Minibinder design against a MarR family transcriptional regulator

The target is a MarR family DNA-binding regulator from Planctomycetota: MEPGRKNKLRILSGHDVPAEHRGHAALTTLIRIFGRMTARGGQLAKRHGLSLPQLEVLLCLNHGEGISQQDLAERLLLTKGNICVMVQKMEGTGLIERRSDPDDQRFHRLYMTPAGKQKLGEILPEHMAMTGRVLKGLTQAEQKTLHELLCRIDDTFNEDED

The starting binder has 93 residues: GSPHFLFPMIELNRILKEIYFLEDVSDDEEDKKELEKLEAEANNLFDRMYDAEIEGGSPEEKEKLIEELNEIRKKVKEASRRVFRKIRERRRR

Structure prediction before any mutation:
């Protein structure tokens, strides 16, 4: 054993994390997985001539068209200024359009154009295949257990809302 | 206690998404090159923070990683200001 290496002997690499650090390692690994999925999403978007933020806008509208620009900013965790620039660019390239709210012309709602819907339709099968490959190392039983465990963690955030 | 790098890594993910956004909306090639460099630095830092969390590191090593995050945050904010300034200038024409 070399002098001055005590910290390295307490922490094992990869899957052999000491019991007292397993919770932190699990949460940190979850964040790393999220970052890796984000990077793969960016590569997928690039192969189809989009940036990742543009793909995220199309995916968000696919779940519910007719939302406001402010609602989109909140869902994508973007500032009001950033979403404004993004929307203008995507309008200029013909992927989305704004329509006036028929009940209040001061409000605009966002929709995909036919070109935007076609572009997303080309991407979605590859996007679904990518997510399937990420989980392929787990059995169906393991996926069920993972989901149950993640739900129990997620429920912790509800305890503070009395 | 809280993990030393859990929240810094969450922030770094948000910084990376900001970089991707700025790369998309910028028309200036020098700004894009700077953002590509910042993207590489942020990805490298992300991996080193993960390794430090899993394999351990001295408090001094961990503090260095946080200082790098602070520098990347500062550089991305400066790049954002330049990109938006140039966008505003183009809109006035």
């Amino acid at each position: 054993m070399e002098p001055g290496r005590k910290n390295k002997l307490r922490i094992l690499s990869g899957h052999d994390v000491p019991a007292e650090h397993r919770g932190h390692a699990a949460l940190t690994t979850l964040i790393r997985i999220f970052g890796r999925m984000t990077a793969r999403g960016g590569q997928l978007a690039k192969r189809h001539g989009l940036s990742l933020p543009q793909l995220e806008v199309l995916l968000c509208l696919n779940h519910g068209e007719g939302i406001s620009q402010q609602d989109l900013a909140e869902r994508l965790l973007l500032t009001k200024g950033n979403i404004c620039v993004m929307v203008q660019k995507m309008e200029g390239t013909g992927l989305i359009e704004r329509r006036s709210d028929p009940d209040d012309q001061r409000f605009h709602r966002l929709y995909m154009t036919p070109a935007g819907k076609q572009k997303l339709g080309e991407i979605l099968p590859e996007h679904m295949a990518m997510t399937g490959r990420v989980l392929k190392g787990l059995t169906q039983a393991e996926q069920k257990t993972l989901h149950e465990l993640l739900c129990r963690i997620d429920d912790t955030f509800n305890e503070d809302e009395d | 206690g809280s993990p030393h790098f859990l929240f810094p890594m969450i922030e770094l993910n948000r910084i990376l998404k900001e970089i991707y956004f700025l790369e998309d909306v910028s028309d200036d090639e020098e700004d894009k090159k700077e953002l590509e460099k910042l993207e590489a630095e942020a990805n490298n830092l992300f991996d080193r923070m993960y390794d430090a969390e899993i394999e351990g590191g001295s408090p001094e090593e961990k503090e260095k990683l946080i200082e790098e995050l602070n520098e990347i945050r500062k550089k991305v904010k400066e790049a954002s200001r330049r990109v938006f300034r140039k966008i505003r200038e183009r809109r006035r024409r």

The site is mostly helical. Binder helix 1 runs from target L27 and I31 past L52 and P53 to V85, M86 and K89. Helix 2 covers target A25 to R32, and helix 3 reaches target N82, V85 and Q88. All structures and effects on binding here come from computation, not experiment.

1. The first candidate changes F to Y at position 21 and I to V at position 54. Its predicted binding is far weaker than that of the starting design. Binder F21 originally rests against target N82 and M86, and binder I54 against target A25. The substitutions add a hydroxyl and shorten a nonpolar side chain, but no reliable model of the complex emerges to show which matters.

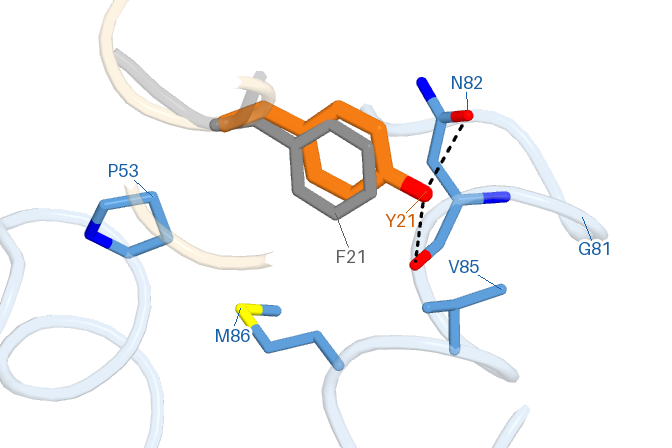
F to Y at position 21 near target N82 and M86, with the old side chain gray, the new one orange and target residues blue. Only one of the repeated predictions is pictured each time, with dashes for its possible hydrogen bonds; the text follows the consensus of the predictions, so the two can differ.

2. Judged against the working design, still the starting sequence, I to T at position 10, D to Q at position 24 and E to N at position 55 diminish predicted binding. Binder T10 only grazes target I31, Q24 loses the salt bridge to target K89, and residue 55 shifts from target S13 to L12. Poorer nonpolar cover of target I31 is one plausible cause.

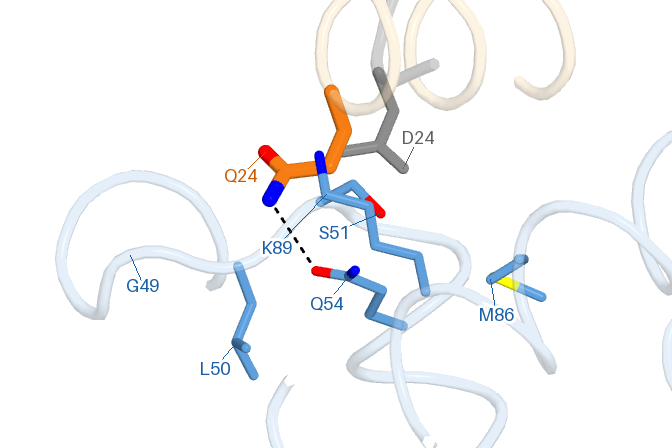
D to Q at position 24, beside target S51, Q54 and K89.

3. According to the prediction, K to R at position 17 and E to Q at position 53 make the binder worse at holding the target. Binder R17 keeps the salt bridge to target E56, and Q53 still lies against target T28, so the contacts do not explain the decline.

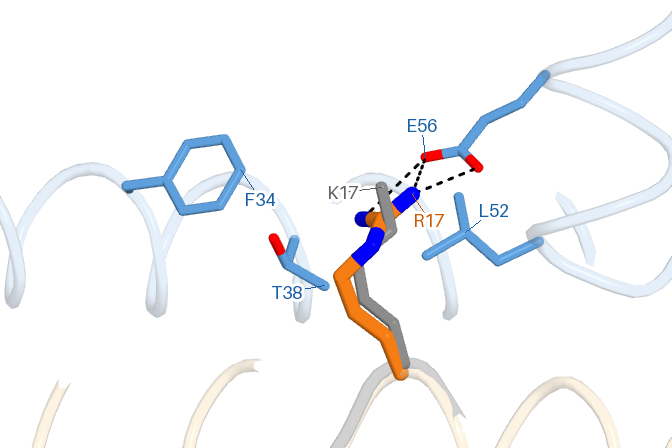
K to R at position 17, near target F34, L52 and E56.

4. The candidate with D to S at positions 24 and 27 and E to K at position 55 is expected to bind more avidly, and becomes the working design. Binder residue 24 trades its bonds to target S51, Q54 and K89 for contact with P53. Binder S27 brushes target K89, and K55 leaves target S13. All three substitutions remove negative charge, but the contacts offer no clear reason for the gain.

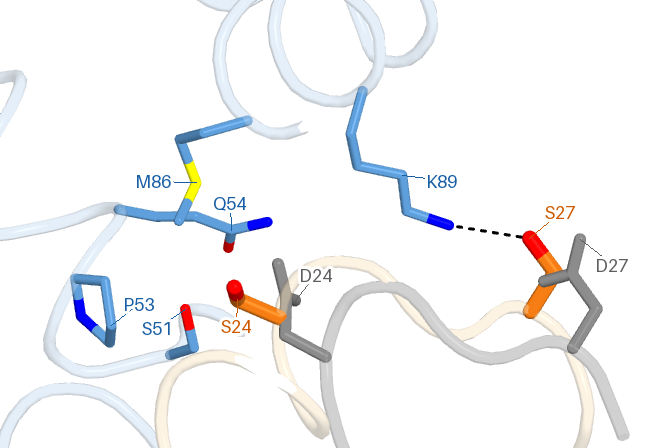
D to S at positions 24 and 27, with target P53, Q54 and K89.

5. With N to T at position 13 and D to W at position 47, computed binding strength is far below that of the working design. Binder N13 had hydrogen-bonded to the backbone of target I31, and D47 had paired with target R32. Bulky, neutral tryptophan cannot replace that salt bridge, though the complex is too uncertain to assign blame.

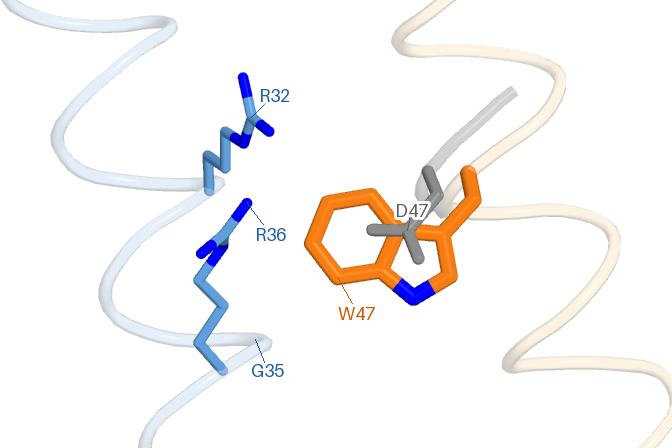
D to W at position 47, near target R32, G35 and R36.

6. Against the working design, Y to F at position 20, F to N at position 21 and F to Y at position 46 greatly diminish predicted binding. The original rings cover target T38, L52 and P53; N82 and M86; and I31, R32 and G35, respectively. The binder cannot be placed with confidence. Both this candidate and the first replace F21, which hints at its importance without isolating it.

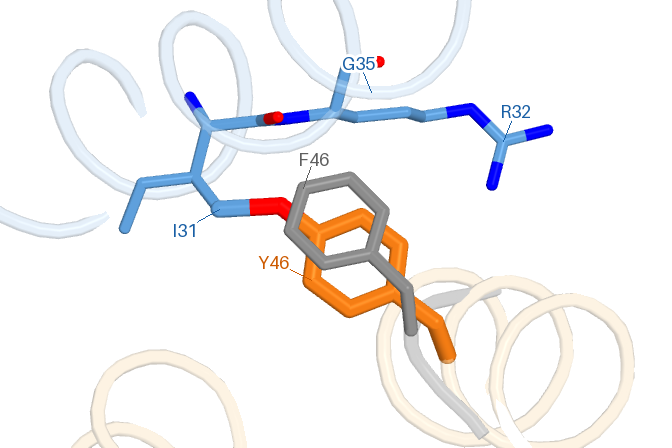
F to Y at position 46, beside target I31, R32 and G35.

7. In the model, P to A at position 3, L to Q at position 6 and Y to F at position 50 weaken the binder's hold. Binder residue 3 has no stable contact either way. Q6 gains hydrogen bonds to target H24 and T28 but leaves L27, while binder F50 lacks the hydroxyl that bonded to target T29. The new polar contacts apparently fail to repay these losses.

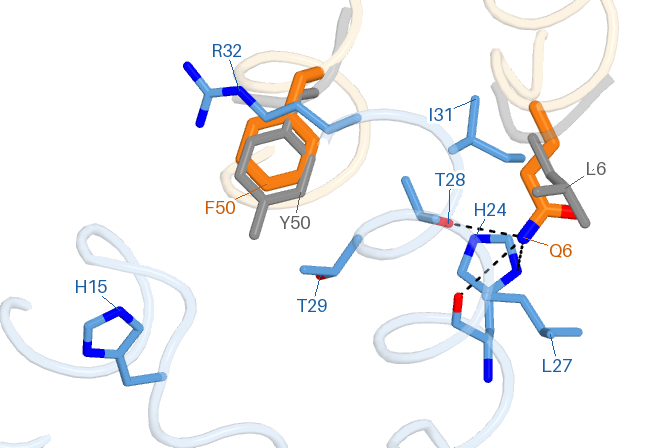
L to Q at position 6 and Y to F at position 50, with target H24, L27, T28 and T29.

8. The candidate with Y to M at position 20, V to E at position 25 and Y to T at position 50 is expected to bind far less avidly. Binder M20 loses target P53, E25 loses target M86 and puts a charge by V85, and the short T50 no longer reaches target T28 or T29. Binder D47 also parts from target R32, suggesting that helix 2 sits less snugly.

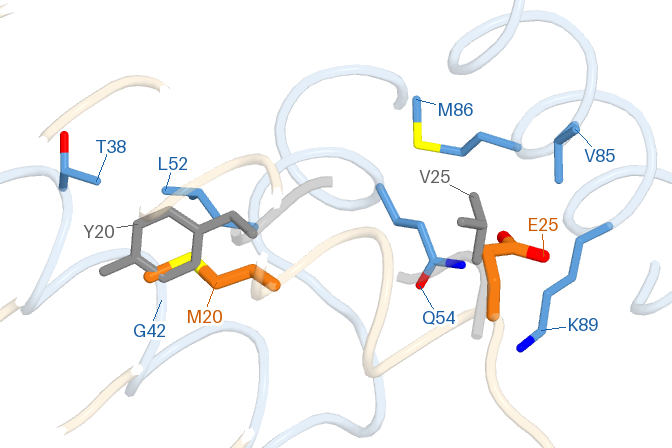
Y to M at position 20 and V to E at position 25, with target T38, L52, V85 and K89.

9. With P to S at position 3, N to L at position 13 and S to Y at position 80, predicted binding strength rises, and all three are kept. Binder L13 exchanges a hydrogen bond to the target I31 backbone for nonpolar contact with target F34. Binder Y80 reaches far enough to hydrogen-bond to target N82, and S3 skims target H24. Binder K17 also engages target L76 and L77. L13 and Y80 are plausible contributors, but neither is tested alone.

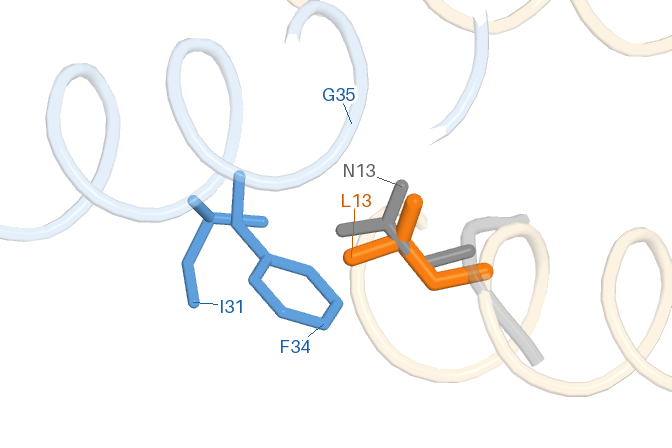
N to L at position 13, beside target I31, F34 and G35.

10. Judged against this working design, S to E at position 2 and Y to R at position 20 leave predicted binding about the same, and are not kept. Binder residue 2 stays free of the target. R20 loses target T38 but still lies along L52 and P53, so its long aliphatic stem may stand in for the ring.

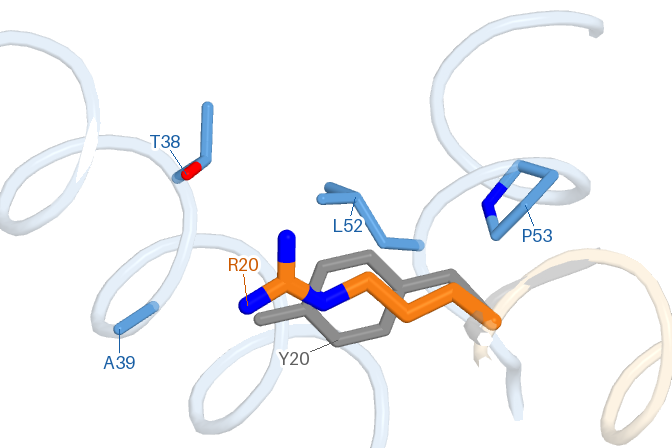
Y to R at position 20, near target T38, L52 and P53.

11. According to the prediction, Y to R at position 20 and D to E at position 47 make the binder hardly better or worse at holding the target, so the working design stands. Binder R20 here retains only target P53. The longer binder E47 preserves the salt bridge to target R32, suggesting that either acid can serve.

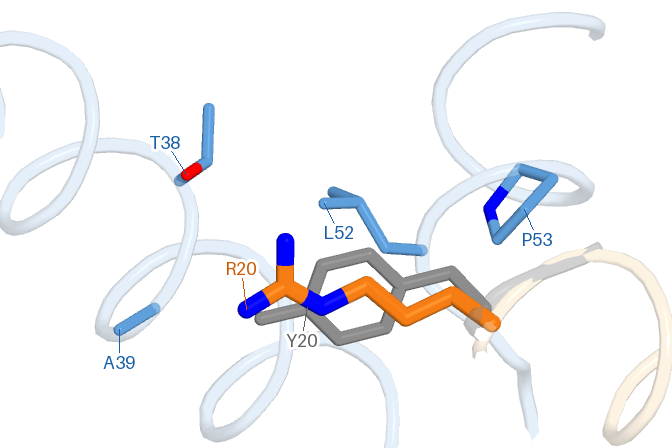
Y to R at position 20, with target T38, A39, L52 and P53.

12. The candidate with S to H at position 24 and D to T at position 47 is expected to bind far less avidly. Binder H24 touches more of the target than serine does, adding P53 and K89, but T47 forfeits the salt bridge to target R32. Binder K17 also moves from target L76 and L77 to E56. The lost charge pair, the bulk of histidine, or both may be responsible.

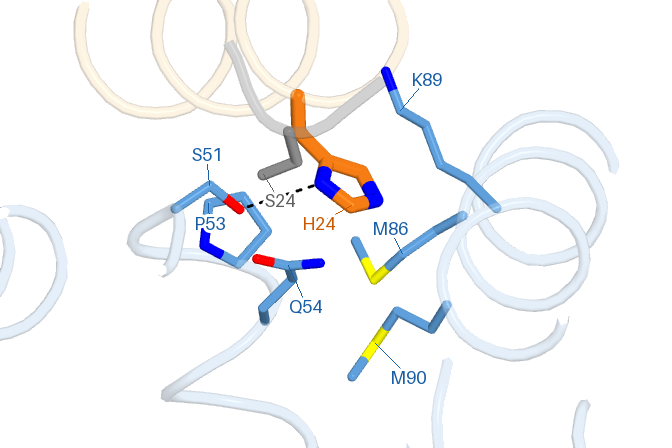
S to H at position 24, among target S51, P53, Q54, M86 and K89.

13. With S to Q at position 26 and E to D at position 36, computed binding strength is higher, and both join the working design. Glancing contacts become defined ones: binder Q26 makes a backbone hydrogen bond with target K89, and D36 a salt bridge with target K46. Binder E23 also pairs with that K46, so better engagement of these lysines may explain the gain.

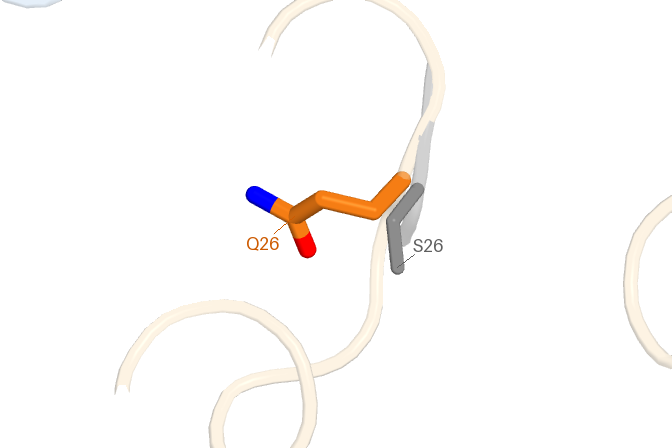
S to Q at position 26, with no target residue close enough to draw.

14. Against the working design, E to Q at position 39 and R to W at position 91 diminish predicted binding. Neutral binder Q39 loses the salt bridge to target K46, as does E23. Binder W91 leans on target Q88, where arginine made a hydrogen bond. This packing seems a poor exchange for the polar interactions.

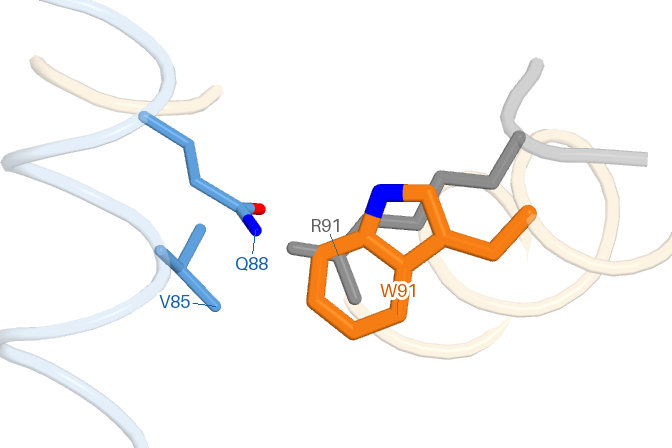
R to W at position 91, beside target V85 and Q88.

15. In the model, E to G at position 39 and R to W at position 91 make the binder far worse at holding the target. Binder residue 39 again loses target K46, while W91 covers target V85 and Q88. Only position 39 differs from the previous candidate, so the larger drop may reflect glycine destabilizing helix 2.

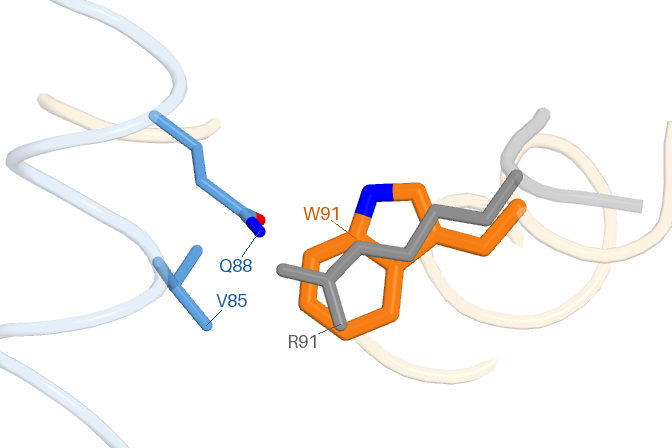
R to W at position 91, with target V85 and Q88.

16. The candidate with M to N at position 9, Y to L at position 20 and S to D at position 27 is expected to bind less avidly. Binder N9 keeps target I31 but loses T28 and R32, and binder L20 loses target L52. Binder D27 turns a hydrogen bond with target K89 into a salt bridge, which apparently cannot offset the thinner packing.

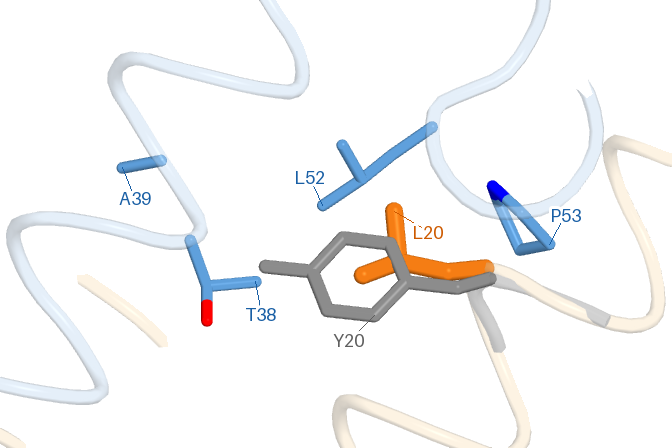
Y to L at position 20, near target L52 and P53.

17. With Y to R at position 20 and F to L at position 46, predicted binding strength rises, and both are kept. Binder R20 retains target L52 and P53 and adds a hydrogen bond to target T38. Binder L46 gives up target I31 and R32 and only grazes G35. The new bond may help, but earlier R20 candidates were level, so the benefit may depend on L46 or on the substitutions from candidate 13.

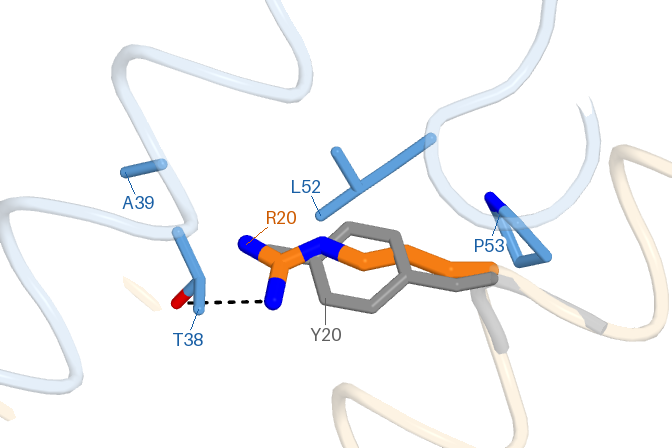
Y to R at position 20, beside target T38, L52 and P53.

Candidate 17 is the best overall, with a confidently modelled interface and far better predicted binding than the start: GSSHFLFPMIELLRILKEIRFLESVQSDEEDKKELDKLEAEANNLLDRMYDAEIKGGSPEEKEKLIEELNEIRKKVKEAYRRVFRKIRERRRR

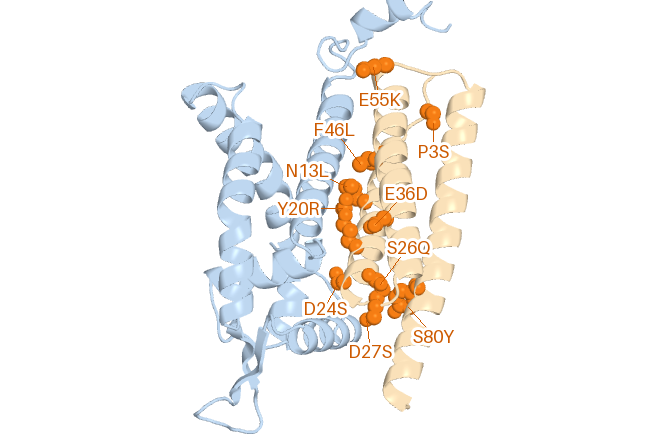
The final complex, with the target pale blue, the binder pale orange and side chains that differ from the start as orange spheres.

The predictions favor a nonpolar face on helix 1, with binder L6, M9, I10 and L13 around target I31, and binder F21 and V25 by target N82, V85 and M86. Position 20 suits tyrosine or arginine over target P53, and position 24 suits a small serine. On helix 2, binder Y50 offers a ring for target T28 and a hydroxyl for target T29.

They also favor polar partners around that face: an acid at binder position 47 for target R32, acids at 23, 36 and 39 for target K46, neutral Q26 and S27 for target K89, and R91 for target Q88. They disfavor polar replacements on the nonpolar face, removal of the acid at 39 or 47, and especially glycine at 39. Because every candidate combines substitutions, these preferences for single positions remain inferences.